Biochemist: The site on this DUF2188 domain-containing protein from an unclassified Mesotoga combines an acidic helix with strands carrying both charges. How does a nanobody repay the cost of stripping water from so many polar groups? Here are the sequences.

Target: MDHHEELRKIPSISEEIIENIYHVRPHEGSWIVDHESEERIIHRFDEKDDTITAASELAGSSPEGKLVIHDSKGNVDRDETVRIR

Starting nanobody: DVQLVESGGGLVQAGGSLGLSCAASGTIEGDGPTGWYRQAPGKQREMVATSSSRGRTRYADSAKGRFTISRDNAKNTVYLQMNSLKPEDTAVYYCNYLDPVEKGMIDLYWGQGTQVTVSS

A model of the two together, with the target as the first chain:
């Protein structure tokens, strides 16, 4: 029996938003997935669609996960909320 | 709402073949990316074969030369032909479909899976 309610009760809306945002962007001739608040590359694919699918599984693993999709020039193209159905 | 239903799994001897189907029920608005993934006991789900929205196919190294993904858009069905099966191919096989149905929304659909068992 574990009483960690004090640690679990923090209002974390902004933290959930930050933790749940993944980017799909061009990188060195390929496409990568990285997390909004981290510097490491999580996945790399030659095809943008494969990269979007991998990022979607990551973003959709949490409620209101988001995906920021970049164009081939690196600019933000669109934001998506992801649902796993 | 869309549901994906895999079929075609079963028990097969090593060296044999199986064809898997994934049929979508309901309305699919676009030609989104789709693929086959598998999960063996105690392992993470892994990609086997994908087909991009423009029809470009990709395969995991373990599947190249043995497996073929194809689509029949008129039937909203994706297939995986598996030849030269090995015991290492034993897994539950899942199909998925990524659907950009609404503005600002992506739906990633998964089927419930079909078991493939390859015996020595």
């Amino acid at each position: 029996m574990d009483h960690h309610e004090e640690l679990r009760k923090i209002p974390s809306i902004s933290e959930e938003i930050i933790e749940n945002i993944y980017h799909v962007r061009p990188h060195e001739g390929s496409w990568i997935v990285d997390h909004e608040s981290e510097e490491r590359i999580i996945h790399r694919f030659d095809e943008k669609d494969d990269t979007i699918t991998a990022a979607s599984e990551l973003a959709g693993s949490s409620p209101e996960g988001k995906l920021v999709i970049h164009d081939s020039k690196g600019n933000v193209d669109r934001d998506e909320t992801v649902r796993i159905r | 709402d869309v549901q994906l239903v895999e079929s075609g799994g079963g028990l097969v001897q090593a060296g044999g073949s199986l064809g898997l189907s994934c049929a979508a029920s309901g309305t699919i608005e676009g030609d989104g990316p789709t693929g086959w993934y598998r999960q063996a006991p105690g392992k993470q789900r892994e990609m086997v074969a994908t087909s991009s929205s423009r029809g470009r196919t990709r395969y995991a190294d373990s599947a190249k030369g043995r497996f073929t993904i194809s689509r029949d858009n008129a039937k909203n069905t994706v297939y995986l032909q598996m030849n030269s099966l090995k015991p290492e191919d034993t897994a539950v096989y899942y199909c998925n479909y990524l659907d950009p149905v609404e503005k600002g929304m992506i739906d990633l659909y998964w089927g419930q899976g079909t078991q493939v068992t390859v015996s020595s």

Structural biologist: Every structure and binding outcome here is a computed prediction, with no assay behind it. Numbering runs sequentially along each chain, without an antibody scheme.

At the start, the nanobody's CDR3 residues G104, I106 and L108 pair backbone to backbone with the target's T81, R83 and R85, like an added strand. Its L98 and L108 cover the target's helix, while CDR2 meets the target's E47, D49 and D50. Salt bridges run from the nanobody's D107 to target R83 and R85, and from its framework D1 and R45 to target R85 and E57, respectively.

Biochemist: What does I106Y do in the nanobody's CDR3?

Structural biologist: It is predicted to bind far worse. I106 lies against the target's E80 and pairs with the backbone of T81 and R83. With tyrosine, no reliable binding arrangement emerges. The larger ring may be hard to accommodate in the middle of the paired strand.

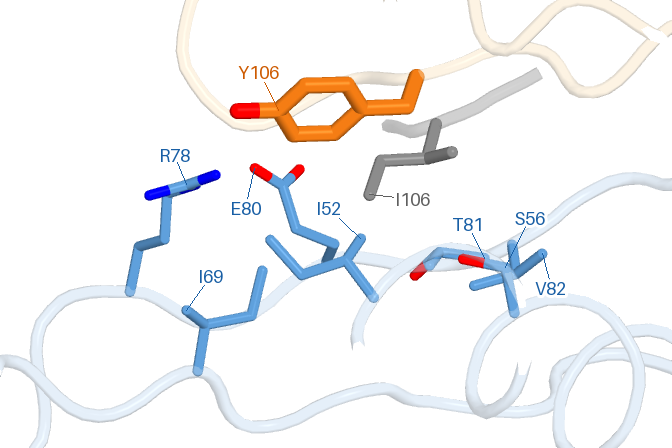
I106Y is overlaid on the earlier pose near target I52, E80 and V82, with the old side chain gray, the new one orange and target residues blue. The close-ups each come from a single predicted structure, whose polar contacts are dashed; only those that persist from model to model count as bonds in the text.

Biochemist: And P33G/D107E/L108Y, spanning CDR1 and CDR3?

Structural biologist: Computed binding goes down sharply. The nanobody's P33 touches target D49, D107 bridges to R83 and R85, and L108 rests on S56 and E57. The mutant cannot be placed with confidence, and I can't separate the effects of a looser loop, a longer acid and a bulkier ring.

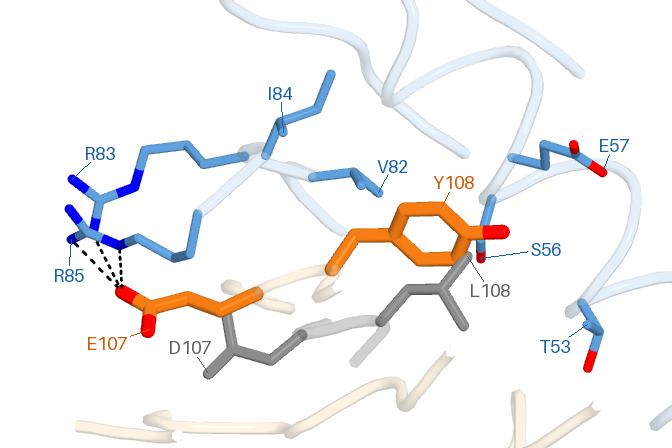
The L108Y and D107E changes appear with target S56, E57, R83 and R85.

Biochemist: What about G104T in CDR3?

Structural biologist: That mutant is predicted to bind worse. Glycine's backbone hydrogen bond to target T81 disappears, leaving threonine only grazing E80 and T81, and the neighboring M105 loses its contact with T81. A branched side chain may restrict the backbone where the pairing begins.

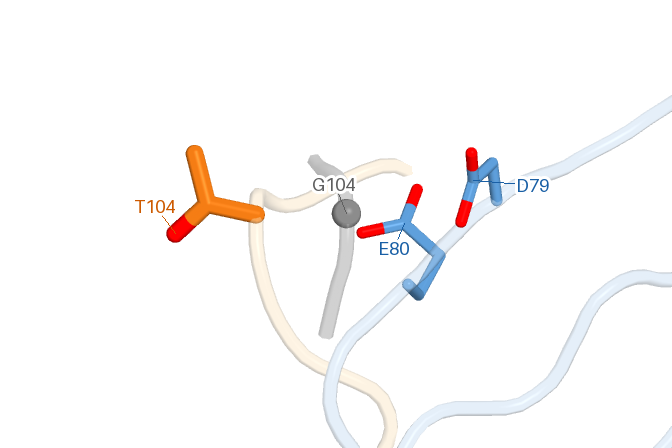
G104T is shown beside target D79 and E80.

Biochemist: How does S52N fare in CDR2?

Structural biologist: Computed binding stays about level. Serine sits against target D49, while asparagine also reaches D50 and hydrogen bonds to it and E47. Elsewhere, the nanobody's P33 gains contact with target T53, and its R56 a salt bridge to D46. Perhaps these exposed polar bonds merely replace bonds to water. S52 stays.

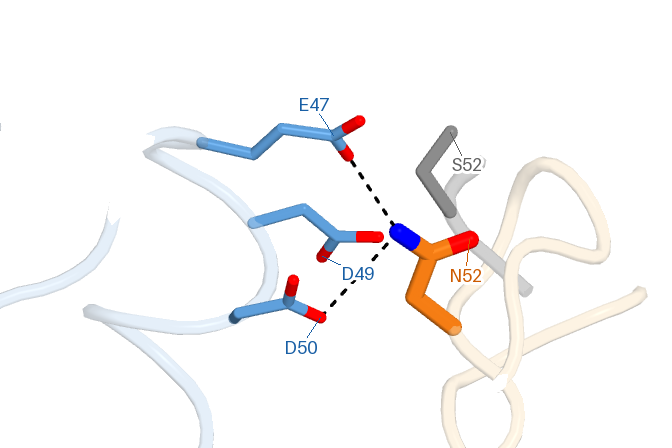
S52N is shown with target E47, D49 and D50.

Biochemist: What happens with G104Y?

Structural biologist: Computed binding goes down. Tyrosine keeps the backbone bond to target T81, and its ring finds no steady partner. The contacts don't explain the decline, though the loop may need a bend that comes most easily to glycine.

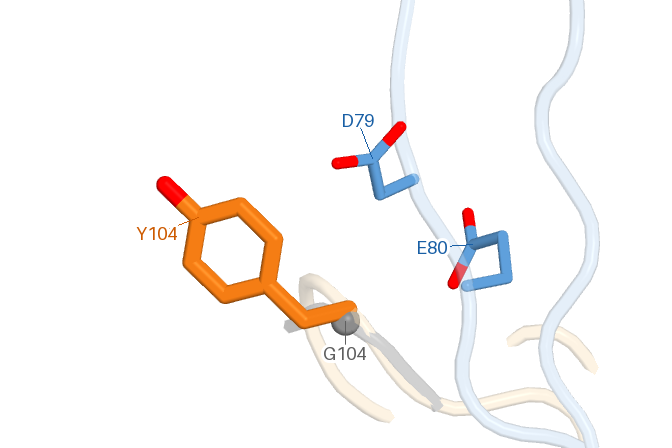
G104Y appears next to target D79 and E80.

Biochemist: And R56S/L98Q/G104F, across CDR2 and CDR3?

Structural biologist: The combination is predicted to bind worse. S56 gives up arginine's salt bridge to target E47 and only brushes D50. Q98 trades leucine's contact with target I52 for hydrogen bonds to S56 and the T53 backbone, while F104 retains the bond to T81. The nanobody's P33 and I106 gain contacts with T53 and V82, respectively. Lost charge pairing, lost nonpolar cover or the missing glycine could each contribute.

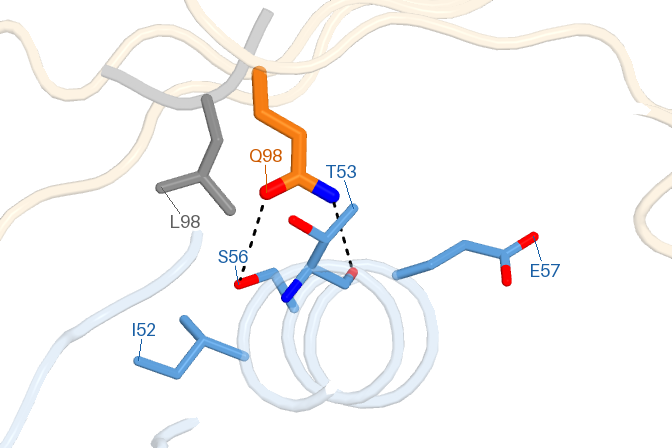
The L98Q change is shown with target I52, T53, S56 and E57.

Biochemist: What does R58K do in CDR2?

Structural biologist: Predicted binding hardly moves. Arginine forms a salt bridge with target D50, whereas lysine forms one with D46 and leans against E47. This acidic patch seems to offer interchangeable partners for a flexible positive side chain. R58 remains for now.

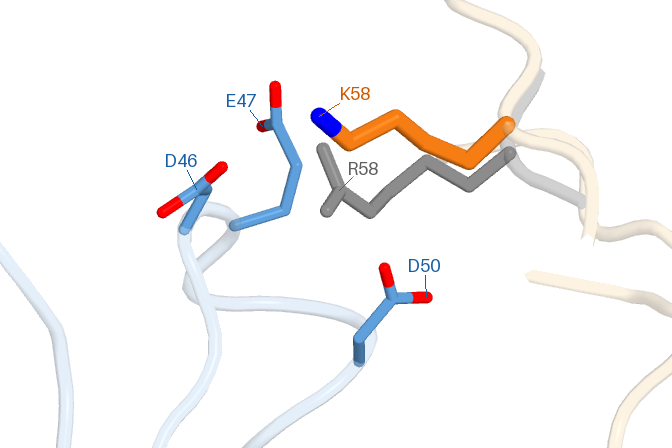
R58K appears among target D46, E47 and D50.

Biochemist: How about L108F in CDR3?

Structural biologist: Computed binding is essentially unchanged. Phenylalanine preserves leucine's contacts with target S56 and E57 and the backbone pairing with R83 and R85, and it also reaches T53 and I84. There appears to be room for a ring, but filling it brings no clear benefit, so leucine stays.

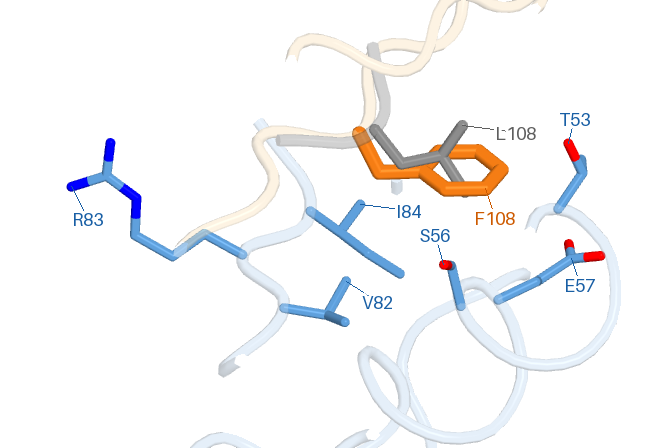
L108F is shown with target T53, S56, E57 and I84.

Biochemist: What comes of L98F/D107G/Y109K, all in CDR3?

Structural biologist: This mutant is predicted to bind worse, and it docks differently. F98 lies against target H43, F45, A54 and E57, away from leucine's partners I52 and T53. G107 loses the salt bridges to R83 and R85 and just skims E57, while K109 has no lasting contact where tyrosine met R85. Removing an acid and adding a base near those arginines may disfavor the original pose, but no change is isolated.

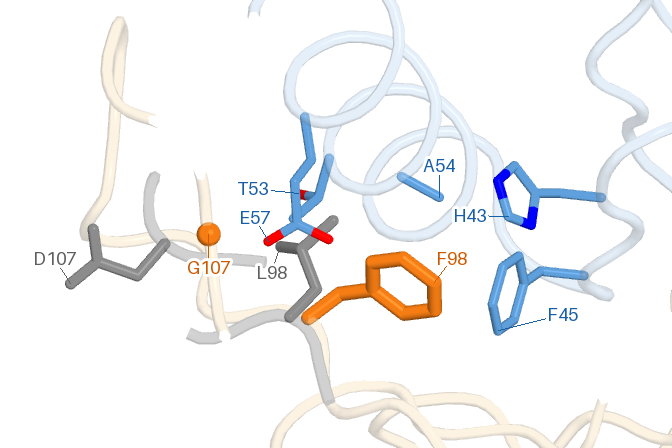
L98F and D107G are shown near target H43, F45, A54 and E57, with the old binder overlaid on the new pose.

Biochemist: And G104I?

Structural biologist: Down goes computed binding. As with tyrosine, the backbone bond to target T81 survives, so losing it cannot be the general explanation. Polar, aromatic and aliphatic replacements all fall short of glycine, which suggests that backbone freedom matters here.

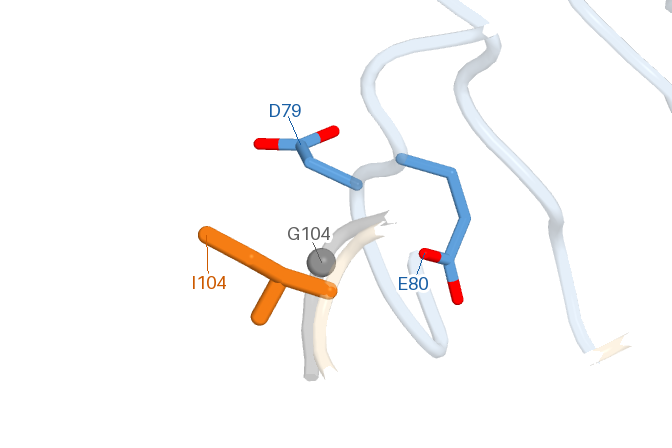
G104I is drawn alongside target D79 and E80.

Biochemist: What about T50K/L98H/Y109E, in CDR2 and CDR3?

Structural biologist: It is predicted to bind much worse. The changes replace the nanobody's T50, which hydrogen bonds to target D50, its L98, which covers I52 and T53, and its Y109, which lies along R85. The new charges look complementary on paper, yet no dependable complex is modelled, and the cause can't be assigned.

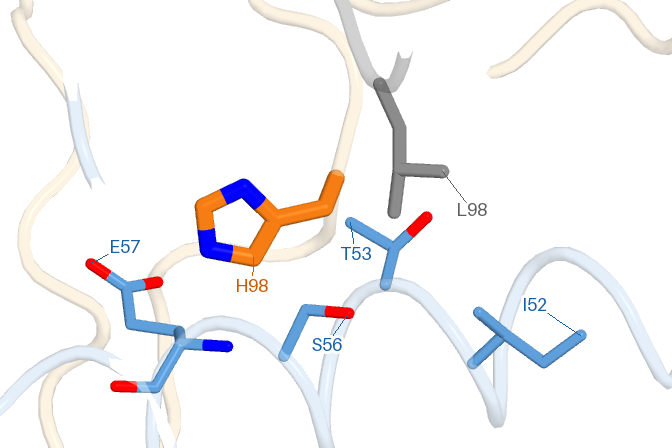
The L98H change is overlaid on the earlier pose near target I52, T53, S56 and E57.

Biochemist: What does L98R do on its own?

Structural biologist: Computed binding goes down. Arginine leaves target I52 and T53 to touch and hydrogen bond with S56, and the nanobody's M105 loses its backbone bond to E80. I infer that a polar bond is a poor exchange for leucine's nonpolar fit against the helix.

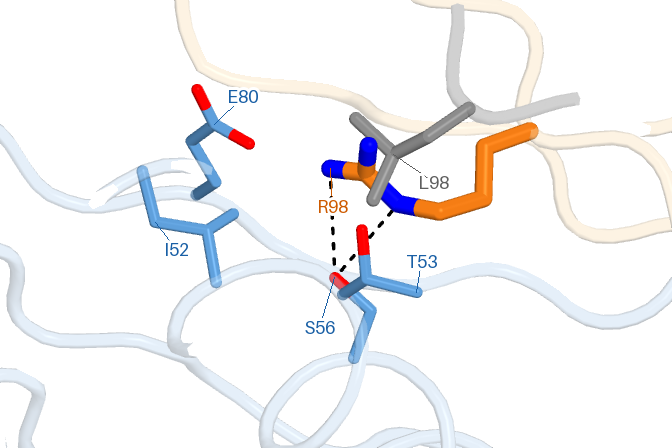
L98R is shown with target I52, T53, S56 and E80.

Biochemist: And P33V/S53Y/L98E, with a change in each CDR?

Structural biologist: The prediction is for far worse binding, with no trustworthy pose to inspect. The nanobody's P33 and S53 both meet target D49, the serine through hydrogen bonds, and L98 covers I52 and T53. Tyrosine might crowd D49, or glutamate might be repelled by the acidic helix, but neither idea is tested separately.

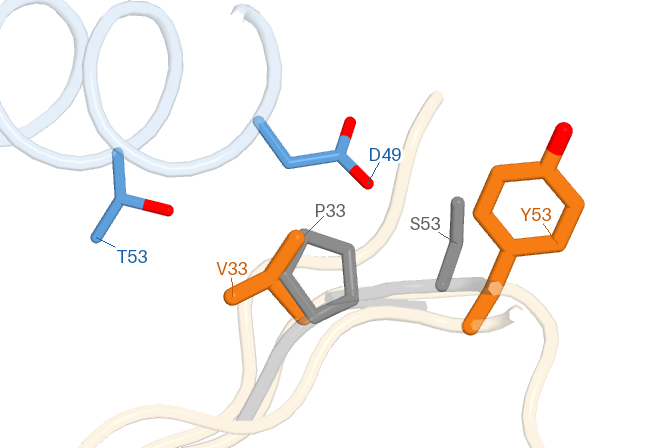
S53Y and P33V are overlaid on the earlier pose beside target D49 and T53.

Biochemist: How does M105T fare in CDR3?

Structural biologist: It is predicted to bind better and becomes the best design so far. Threonine keeps methionine's backbone bond to target E80 and its contact with R83, while the contact with T81 goes. The contacts alone don't explain the gain. Threonine favors extended strands, so it may steady this segment for pairing.

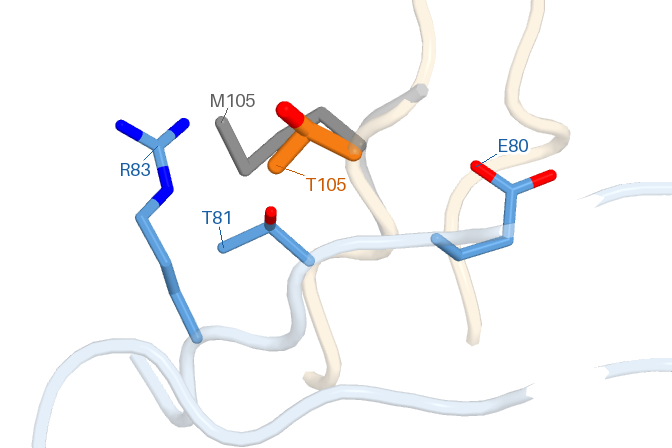
M105T appears with target E80, T81 and R83.

Biochemist: With T105 in place, what does G30S/I106Y/L108M do?

Structural biologist: Computed binding goes down steeply, and the placement becomes uncertain. G30 in CDR1 has no persistent contact, whereas I106 and L108 pair with the target's strand and touch E80 and the helix, respectively. I106Y is a suspect, since it had a similar effect alone in the starting design, but the others may contribute.

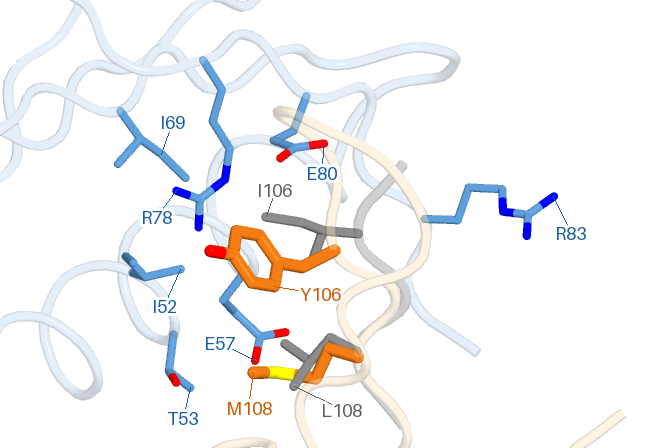
L108M and I106Y are overlaid on the earlier pose near target I52, E57, E80 and R83.

Biochemist: What about P33I/R58S/E102P, across the three CDRs?

Structural biologist: Computed binding goes up, and all three changes join T105 in the best design so far. I33 touches target D49, as proline did. R58, by now bridging to D46 and D50 and touching E47, gives way to a serine that hydrogen bonds to D50. P102 meets target R78, where glutamate had no stable contact. Proline may stiffen CDR3, but the credit belongs to the set.

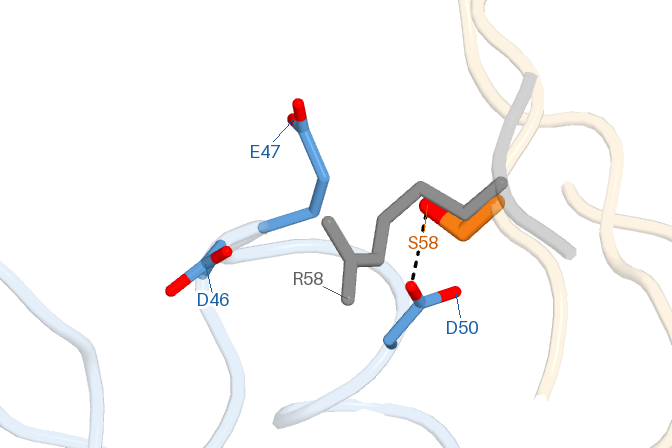
The R58S change is shown with target D46, E47 and D50.

Biochemist: And P100F in CDR3?

Structural biologist: This mutant is predicted to bind better, so F100 is carried forward. Proline offers a backbone hydrogen bond to target R78, whereas phenylalanine settles against both R78 and I52. The nanobody's S52 gains a hydrogen bond to D49, though T50 loses some contact with D50 and G104 loses a backbone bond to E80. The ring probably helps by covering nonpolar surface between the target's helix and strand.

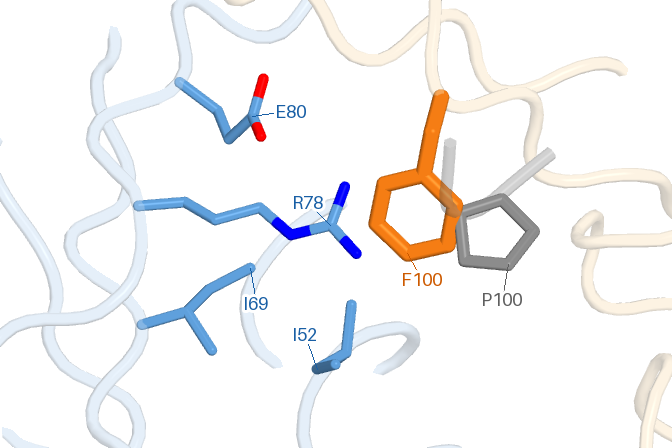
P100F is shown among target I52, I69, R78 and E80.

Biochemist: What does I106Y do in this background?

Structural biologist: It is predicted to bind worse. Isoleucine touches target E80 and V82. Tyrosine keeps E80 and the backbone pairing, leaves V82, reaches I52, L67 and I69, and hydrogen bonds to R78. The nanobody's L98 gains contact with target S56, but F100 loses both I52 and R78, and S52 loses its bond to D49. The rings seem to compete for space. Since tyrosine also fared badly before F100 was present, its bulk may be a more general problem.

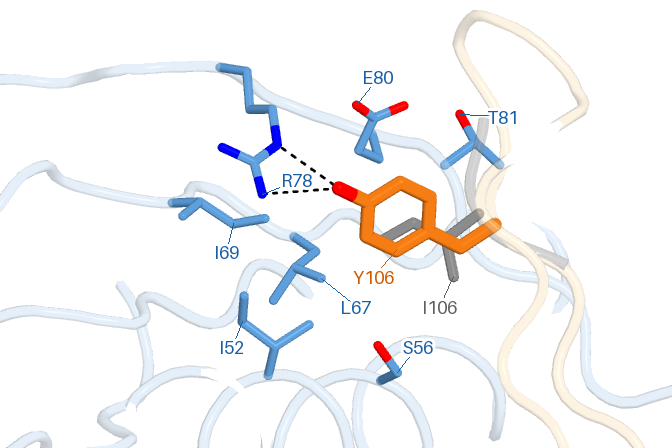
I106Y appears with target I52, L67, I69, R78 and E80.

Biochemist: Which design comes out best overall?

Structural biologist: The one carrying P33I/R58S/P100F/E102P/M105T. It has a confidently modelled interface and is predicted to bind far better than the starting nanobody.

Final sequence: DVQLVESGGGLVQAGGSLGLSCAASGTIEGDGITGWYRQAPGKQREMVATSSSRGRTSYADSAKGRFTISRDNAKNTVYLQMNSLKPEDTAVYYCNYLDFVPKGTIDLYWGQGTQVTVSS

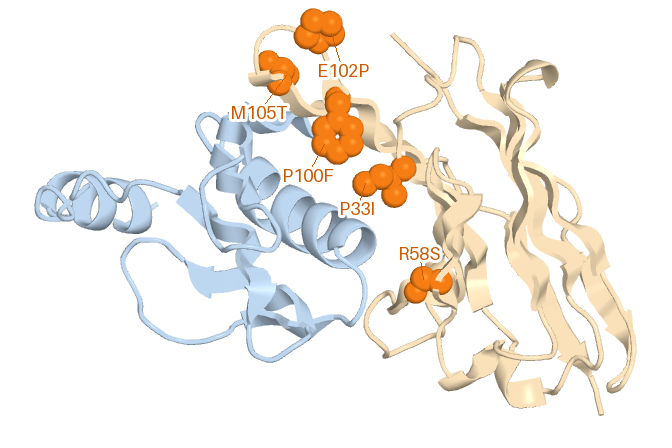
The whole final complex shows the target in pale blue and the nanobody in pale orange, with side chains that differ from the start as orange spheres.

Biochemist: So what does this target want from a binder?

Structural biologist: The predictions favor a CDR3 that pairs with the target's backbone at T81, R83 and R85. On the nanobody, that means glycine at 104, threonine over methionine at 105, isoleucine over tyrosine at 106, and leucine or phenylalanine at 108. They also favor nonpolar cover around target I52, supplied by L98 and F100.

Around that core, the best design keeps D107 and Y109 against the target's arginines, and R45 and R56 against its acids, though none of these was tested alone. Small hydrogen-bonding side chains at nanobody positions 50, 52 and 58 suit target D49 and D50, and a positive charge at 58 appears dispensable.

The predictions argue against adding a side chain at 104, putting arginine at 98, or crowding 106 with tyrosine. Extra contacts alone are a poor guide, especially when they displace a neighbor that already fits.